The starting design was a nanobody directed at an acyl carrier protein from Actinomadura. Every structure and binding effect described here came from computation, not experiment.

Target sequence: MDKNHVLSIVTKLIRREAPEITAPIPPAASFEALGVDSMTVMDIVTTVENELGIQIPDDELALLSTVEVLVDLALAELPAERPSTT

Starting nanobody: QVQLVESGGGLVQAEGSLRLSCLVSGDVFSTYAVGWYRQAPGKQREFVARITSSGETLYADSVRGRFTISKDNSKKTLYLQMGSLQPEDTAVYYCRLYSPNGYWGQGTQVTVSS

Predicted complex (target, then binder):
């Protein structure tokens, strides 16, 4: 799973949790600038964790500011890409 | 194989300055975010600074205004310029590549004396 794929997933989940956002979401956009409150941000994070099967450390989440940061944090928790096992 | 090698740590007096470097092997440097973490004795590792692939920077509140993160894609090197150093900045500093598998460097010791 590469960065563009994770960005696509995160963007889809942001729109699902904040359906009023209809414009393109640039990776550098802050959640504040998108009008997403902290409660909704945490809902988005939880959904990303569940969708990707990852767990982002709480100390990393305290510094979450932009869409790209969430993507980067999620990428760093993914295992190395491997061929499918059996 | 991705390897991260930190350098530039050492002993410095309070209010001093130090610059850390992290050399990242492989062609992945410009693709992923890179950042610095630190771990003081008896404490959990903490975030210091991150620079995204697009060049956006983020700092922990404890270092904002004193530390500057930068990178040079042509040299595959991440930098941390540390100024106004205080004893509480004493830690092992680690670089991190925000790629799958979560690569980390071996760490470089920074010691700030009062």
């Amino acid at each position: 799973m590469d960065k563009n794929h994770v960005l696509s997933i995160v963007t889809k989940l942001i729109r699902r949790e904040a359906p009023e956002i209809t414009a393109p979401i640039p990776p550098a956009a802050s959640f504040e600038a998108l009008g997403v409150d902290s409660m909704t941000v945490m809902d988005i994070v939880t959904t990303v964790e569940n969708e990707l099967g990852i767990q982002i450390p709480d100390d990393e989440l305290a510094l979450l500011s932009t869409v790209e940061v969430l993507v980067d944090l999620a990428l760093a928790e993914l295992p190395a890409e491997r061929p499918s096992t059996t | 194989q991705v390897q991260l090698v930190e350098s530039g740590g050492g002993l410095v007096q309070a209010e001093g300055s130090l610059r850390l470097s992290c050399l990242v092997s492989g062609d992945v440097f410009s693709t992923y975010a890179v950042g610095w973490y630190r771990q003081a004795p008896g404490k959990q590792r903490e975030f210091v600074a991150r620079i995204t692939s697009s060049g956006e920077t983020l700092y922990a509140d404890s270092v904002r205004g004193r530390f500057t993160i930068s990178k040079d894609n042509s040299k595959k090197t991440l930098y941390l310029q540390m100024g106004s150093l205080q004893p509480e900045d004493t830690a092992v500093y680690y670089c991190r590549l925000y790629s799958p598998n979560g690569y980390w460097g071996q760490g470089t010791q920074v010691t700030v004396s009062s």

Residues are numbered sequentially along each chain, not by an antibody scheme. The nanobody sat against a largely helical surface of acidic and hydrophobic residues, using its three binding loops (CDRs) and some framework. In CDR1, Tyr32 and Ala33 rested on the target's Leu75 and Asp72. In CDR2, Ser53 and Ser54 hydrogen-bonded to the target's Lys3 and Glu68. CDR3 ran along the target from Asp72 to Ala80. The binder's Arg50 and Arg96 formed salt bridges with target Glu60, while framework Tyr37 and Phe47 met target Glu60 and Leu63.

## Round 1: position 101

Mutating asparagine 101 to glycine honestly looked like an improvement in predicted binding. In CDR3, Asn101 had touched target Ala80 and made a backbone-to-backbone hydrogen bond with target Leu78. Glycine kept only the bond, which needs no side chain, and its flexibility may have eased the loop's fit. This variant became the parent sequence, the base for further mutations.

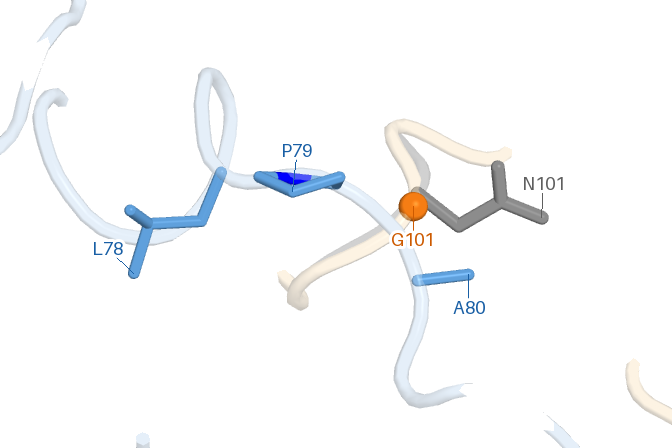
Asparagine 101 to glycine near target Leu78, Pro79 and Ala80, with the old residue gray, the new orange and the target's residues blue. These views use one predicted model apiece and draw its polar contacts as dashes; the text goes by what most predictions agree on, which may be fewer bonds.

## Round 2: positions 99 and 101

For the variant with serine 99 to aspartate and glycine 101 to serine, predicted affinity declined sharply. Ser99 had only grazed target Leu75 and Ala76, while Gly101 held the backbone bond. The mutant had no reliable placement on the target. Added negative charge near an acidic surface, or lost flexibility, could have been responsible.

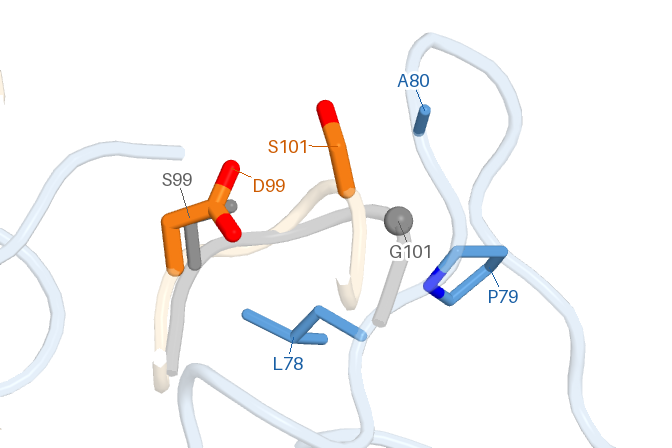
Glycine 101 to serine and serine 99 to aspartate, with target Leu78, Pro79 and Ala80.

## Round 3: positions 50 and 100

The expected effect of arginine 50 to isoleucine with proline 100 to arginine was much weaker binding. Arg50 had paired with target Glu60, and Pro100 had lain against target Leu75 and Leu78. No dependable complex emerged, so losing the salt bridge could not be separated from losing a rigid, nonpolar ring.

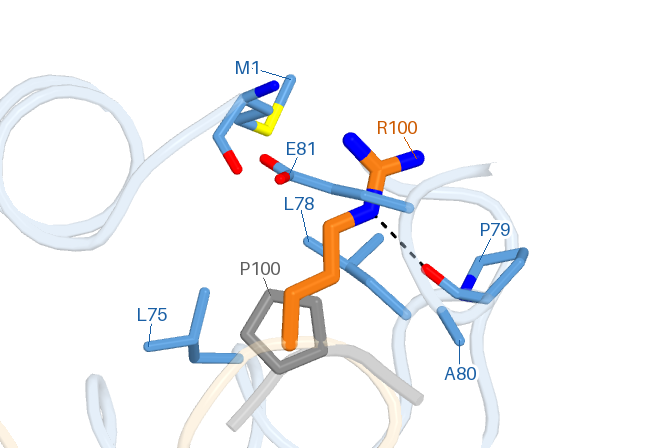
Proline 100 to arginine, with target residues including Met1, Leu75 and Leu78.

## Round 4: positions 33 and 98

Judged against the parent sequence, alanine 33 to asparagine with tyrosine 98 to valine gave a far looser modelled hold. Ala33 had touched target Asp72, and Tyr98 in CDR3 had covered target Asp72, Leu73 and Ala76. The variant could not be placed with confidence. Valine may have been too short to span that helix face, though asparagine could also have contributed.

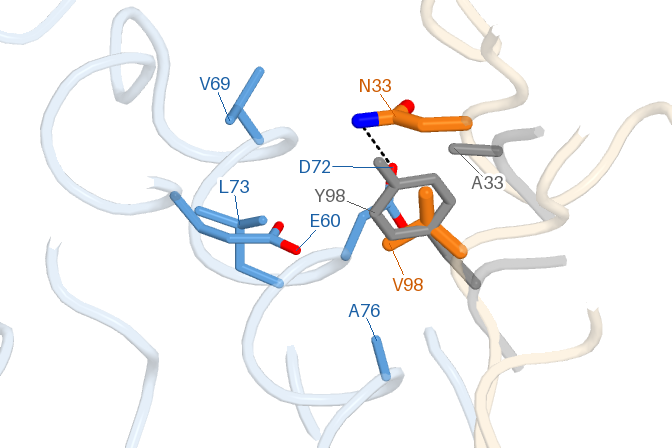
Tyrosine 98 to valine and alanine 33 to asparagine, near target Val69, Asp72, Leu73 and Ala76.

## Round 5: positions 50 and 96

Arginine 50 to asparagine with arginine 96 to tyrosine frankly looked like a long step backward in the prediction. Both arginines had paired with target Glu60, and Arg96 in CDR3 also with target Glu77. The new binding geometry was uncertain. Removing both positive charges plausibly left this acidic patch poorly matched.

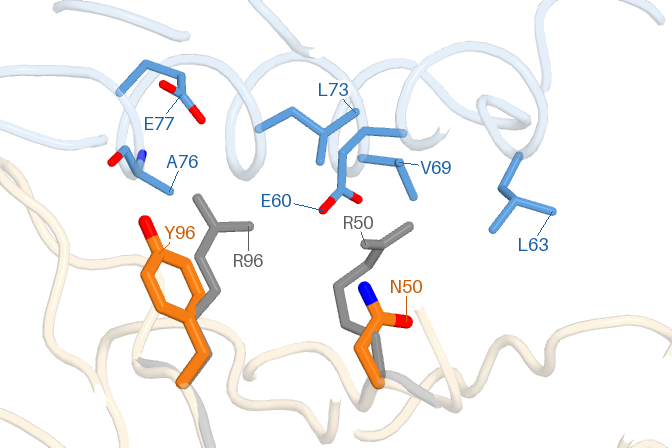
Arginine 96 to tyrosine and arginine 50 to asparagine, laid onto the earlier pose near target Glu60, Leu63 and Glu77.

## Round 6: positions 50 and 99

With arginine 50 to lysine and serine 99 to glutamate, computed affinity declined. Lysine kept the charge but lost the salt bridge to target Glu60, merely brushing Val69 and Leu73. The binder's Leu58 also left target Leu63. Glu99 stayed as peripheral as serine had been, although its charge may have been unwelcome on an acidic target.

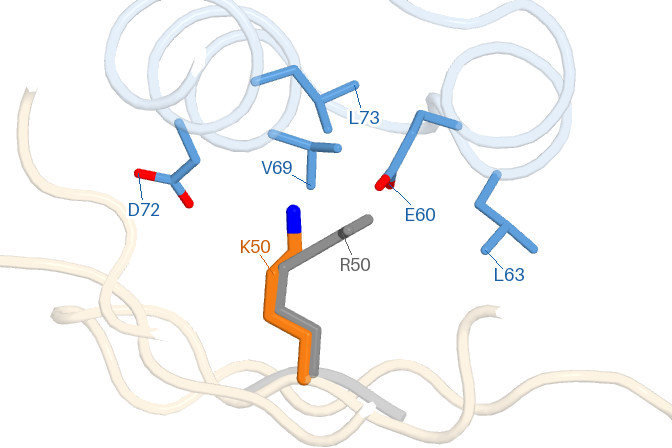
Arginine 50 to lysine, with target Glu60, Leu63, Val69, Asp72 and Leu73.

## Round 7: positions 58 and 98

Leucine 58 to glutamate with tyrosine 98 to phenylalanine was predicted to make binding neither stronger nor weaker. In CDR2, Glu58 still leaned on target Leu63, and Phe98 covered target Asp72, Leu73 and Ala76 as before. An unfavorable approach between binder Glu56 and target Glu68 disappeared. The tyrosine hydroxyl seemed dispensable, unless opposing effects cancelled. Neither mutation was kept.

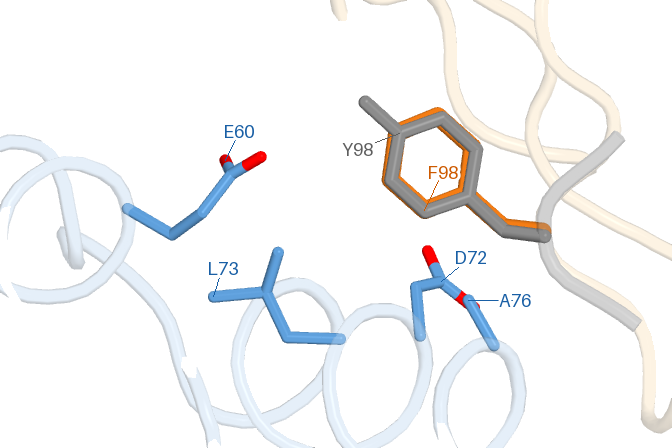
Tyrosine 98 to phenylalanine, with target Glu60, Asp72, Leu73 and Ala76.

## Round 8: positions 54 and 102

Compared with the parent sequence, serine 54 to glycine with glycine 102 to leucine loosened the predicted hold. Removing the serine hydroxyl removed a hydrogen bond to target Glu68. In CDR3, Gly102 had skimmed target Ala76 and Leu78, whereas leucine found no consistent contact. The pair apparently surrendered a polar interaction for nothing in return.

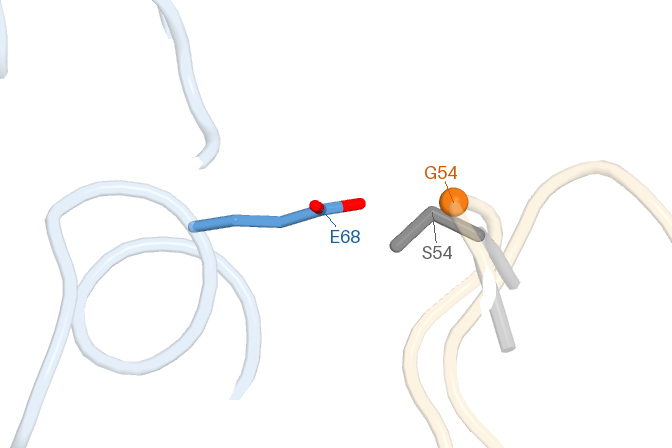
Serine 54 to glycine beside target Glu68.

## Round 9: positions 33 and 50

Alanine 33 to methionine with arginine 50 to tyrosine honestly looked like a large improvement in modelled binding. Where alanine had met only target Asp72, methionine also reached Val69 and Leu73, and a backbone hydrogen bond to Asp72 appeared. Tyr50 gave up the salt bridge but hydrogen-bonded to the target's Ser65 and Leu63 backbone while resting on Val69. Binder Tyr32 gained contact with target Lys3, and binder Glu56 no longer sat close to target Glu68.

Better coverage of the hydrophobic patch probably helped, though neither mutation was tested alone. Position 50 evidently did not need a charge in this setting. Both mutations entered the parent sequence.

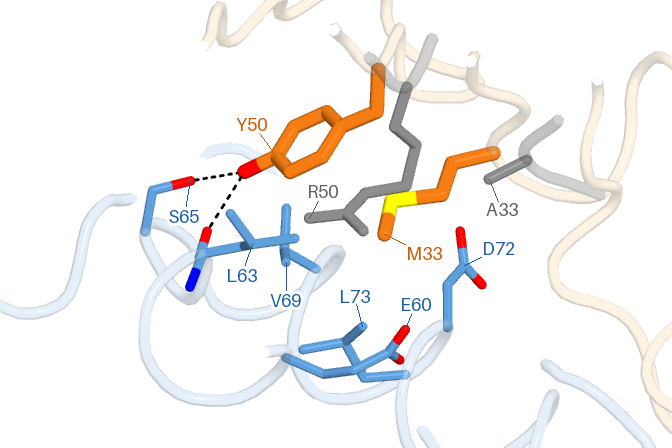
Arginine 50 to tyrosine and alanine 33 to methionine, near target Leu63, Ser65, Val69, Asp72 and Leu73.

## Round 10: positions 53 and 100

For serine 53 to aspartate with proline 100 to aspartate, predicted affinity fell steeply. Ser53 had hydrogen-bonded to target Lys3 and Glu68, and Pro100 had rested on target Leu75. No trustworthy arrangement was found. A carboxylate beside Glu68 would invite repulsion, and another would be a poor partner for leucine.

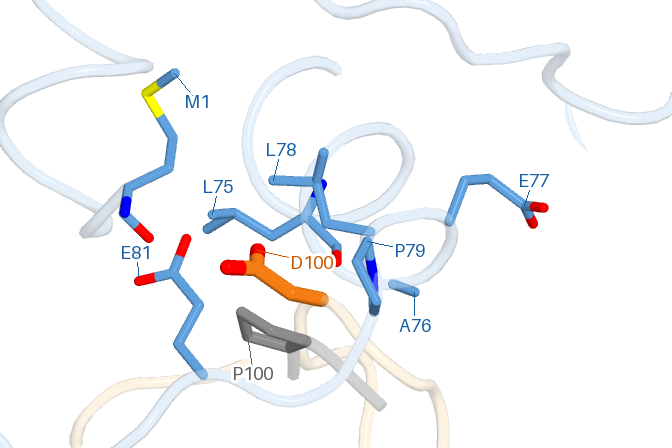
Proline 100 to aspartate, laid onto the earlier pose near target Leu75, Ala76 and Leu78.

## Round 11: position 99

The computed effect of serine 99 to leucine was weaker binding. Like serine, leucine hardly reached target Leu75 and Ala76, so local contacts did not explain the result. Elsewhere, binder Met33 lost its backbone bond to target Asp72 and its contact with Leu73, suggesting that the added bulk shifted how the nanobody sat.

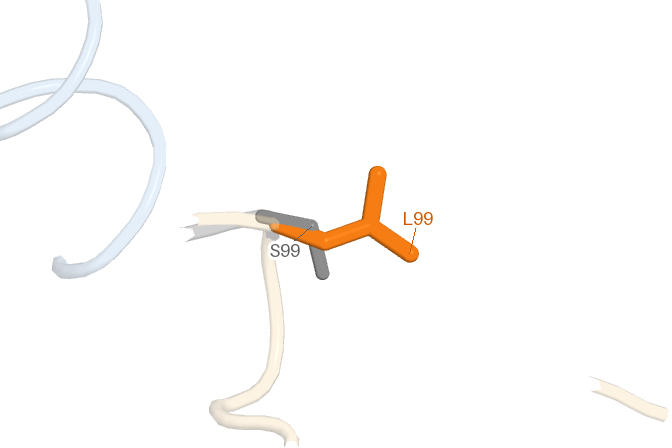
Serine 99 to leucine, with no target residue close enough to be drawn.

## Round 12: positions 33 and 58

Against the parent sequence, methionine 33 to lysine with leucine 58 to methionine had a much looser predicted grip. Met33 had covered target Val69, Asp72 and Leu73, and Leu58 had met target Leu63. The mutant lacked a credible bound position. Burying lysine's charge against valine and leucine was a plausible cost, although the mutation at 58 could have shared the blame.

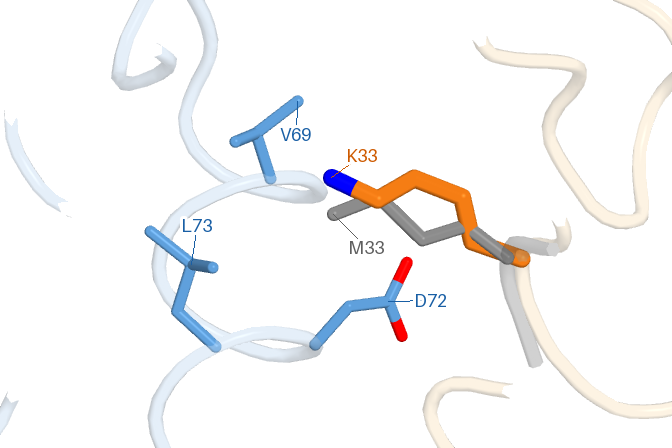
Methionine 33 to lysine, with target Val69, Asp72 and Leu73.

## Round 13: positions 52 and 58

Threonine 52 to asparagine with leucine 58 to isoleucine looked, frankly, like a major setback for predicted binding. Ile58 retained contact with target Leu63, but Asn52 only grazed target Glu68, against which threonine had nestled. Binder Glu56 gained a hydrogen bond to target Ser65, yet CDR1 suffered: Thr31 and Tyr32 lost target Lys3, and Met33 lost target Val69. Modest changes in CDR2 seemed to have unsettled the neighboring loop.

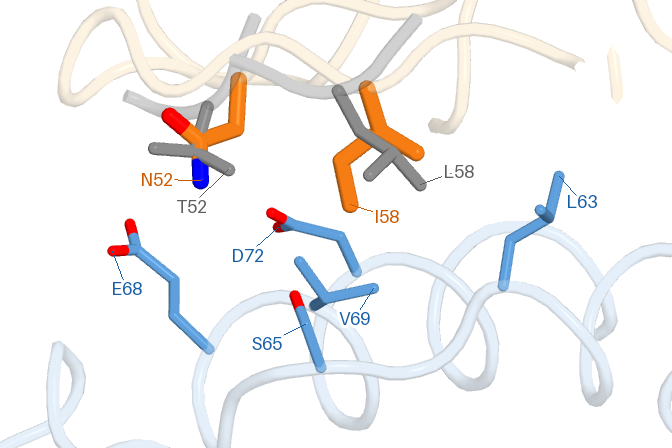
Threonine 52 to asparagine and leucine 58 to isoleucine, near target Leu63, Ser65, Glu68 and Val69.

## Round 14: positions 98 and 102

For tyrosine 98 to tryptophan with glycine 102 to serine, modelled affinity improved. Tryptophan preserved the contacts with target Asp72, Leu73 and Ala76 and added a hydrogen bond to Glu60, for which its ring NH is a natural donor. Ser102 settled against target Ala76, which glycine had scarcely reached. Either could have supplied the gain, and both joined the parent sequence.

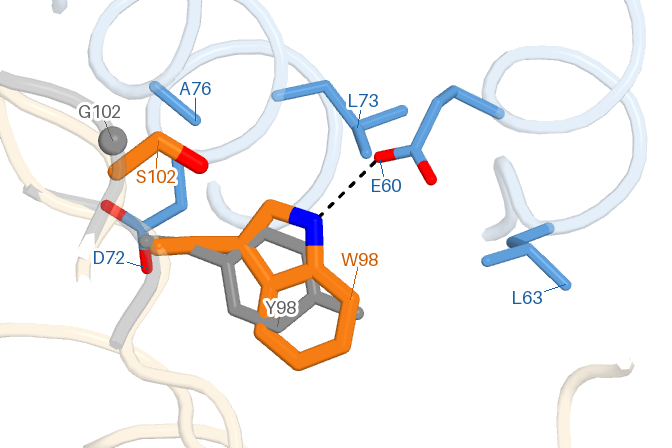
Tyrosine 98 to tryptophan and glycine 102 to serine, near target Glu60, Asp72, Leu73 and Ala76.

## Round 15: positions 100 and 101

The expected result of proline 100 to isoleucine with glycine 101 to glutamine was far weaker binding. Position 100 traded target Leu75 for Leu78, while Gln101 touched target Ala80 but lost the backbone bond to Leu78. Binder Trp98 and Ser102 both came away from target Ala76. Proline and glycine often shape tight turns, and this pair probably held CDR3 in position.

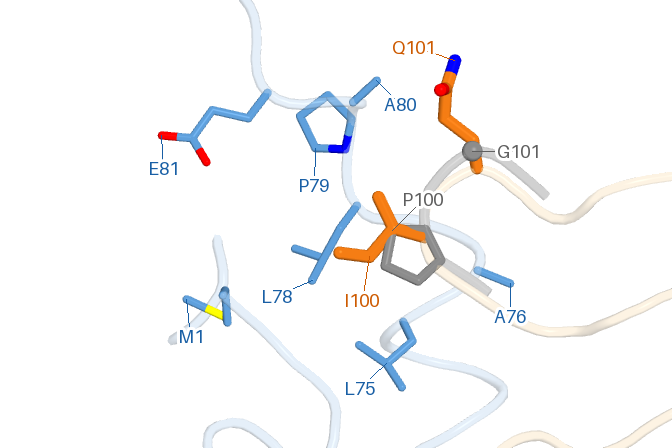
Proline 100 to isoleucine and glycine 101 to glutamine, near target Leu75, Ala76, Leu78 and Ala80.

## Round 16: position 102

Judged against the parent sequence, serine 102 to valine gave a looser computed hold. Valine made only glancing contact with target Ala76, where serine had fitted closely, and a new contact between binder Pro100 and target Leu78 did not compensate. Together with the earlier leucine variant, this suggested that larger, branched side chains fitted poorly here.

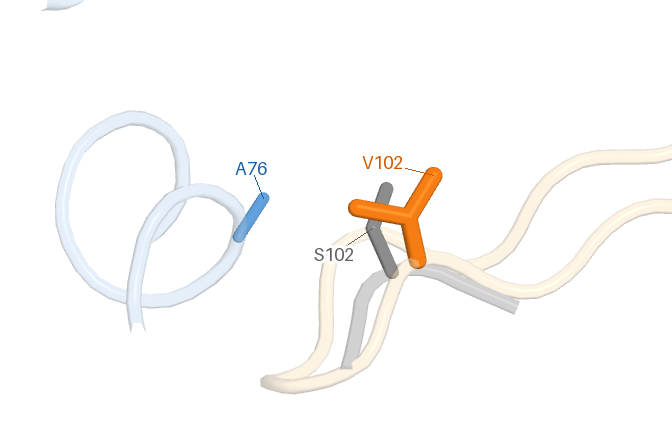
Serine 102 to valine beside target Ala76.

## What the target wanted

The best design came from round 14 and was predicted to bind far better than the start, with a confidently modelled interface. It carried alanine 33 to methionine, arginine 50 to tyrosine, tyrosine 98 to tryptophan, asparagine 101 to glycine and glycine 102 to serine.

Final nanobody: QVQLVESGGGLVQAEGSLRLSCLVSGDVFSTYMVGWYRQAPGKQREFVAYITSSGETLYADSVRGRFTISKDNSKKTLYLQMGSLQPEDTAVYYCRLWSPGSYWGQGTQVTVSS

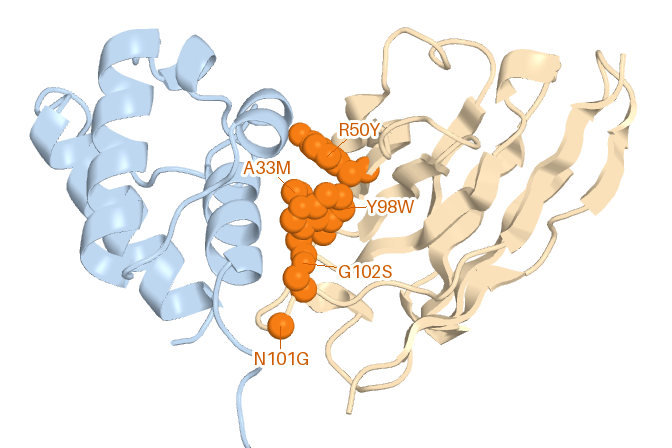
The final complex, with the target pale blue, the binder pale orange and side chains that differ from the start as orange spheres.

The predictions favored large, uncharged side chains at the center: binder Met33, Tyr50 and Trp98 covered the target's Leu63, Val69, Leu73 and Ala76, supported by binder Phe47 and Leu58. Polar partners surrounded them. Target Glu60 was met by binder Tyr37, Trp98 and positively charged Arg96, and target Glu68 by the small, hydroxyl-bearing Thr52, Ser53 and Ser54 of CDR2. In CDR3, the preference was for small serines at 99 and 102, flanking a proline and glycine that presented the backbone to target Leu78.

The predictions disfavored leucine at binder position 99 and valine at 102. On the less direct evidence of paired mutations, they also argued against acidic residues at 53, 99 and 100, lysine or asparagine at 33, losing the aromatic ring at 98, and replacing Thr52, Ser54, Arg96, Pro100 or Gly101.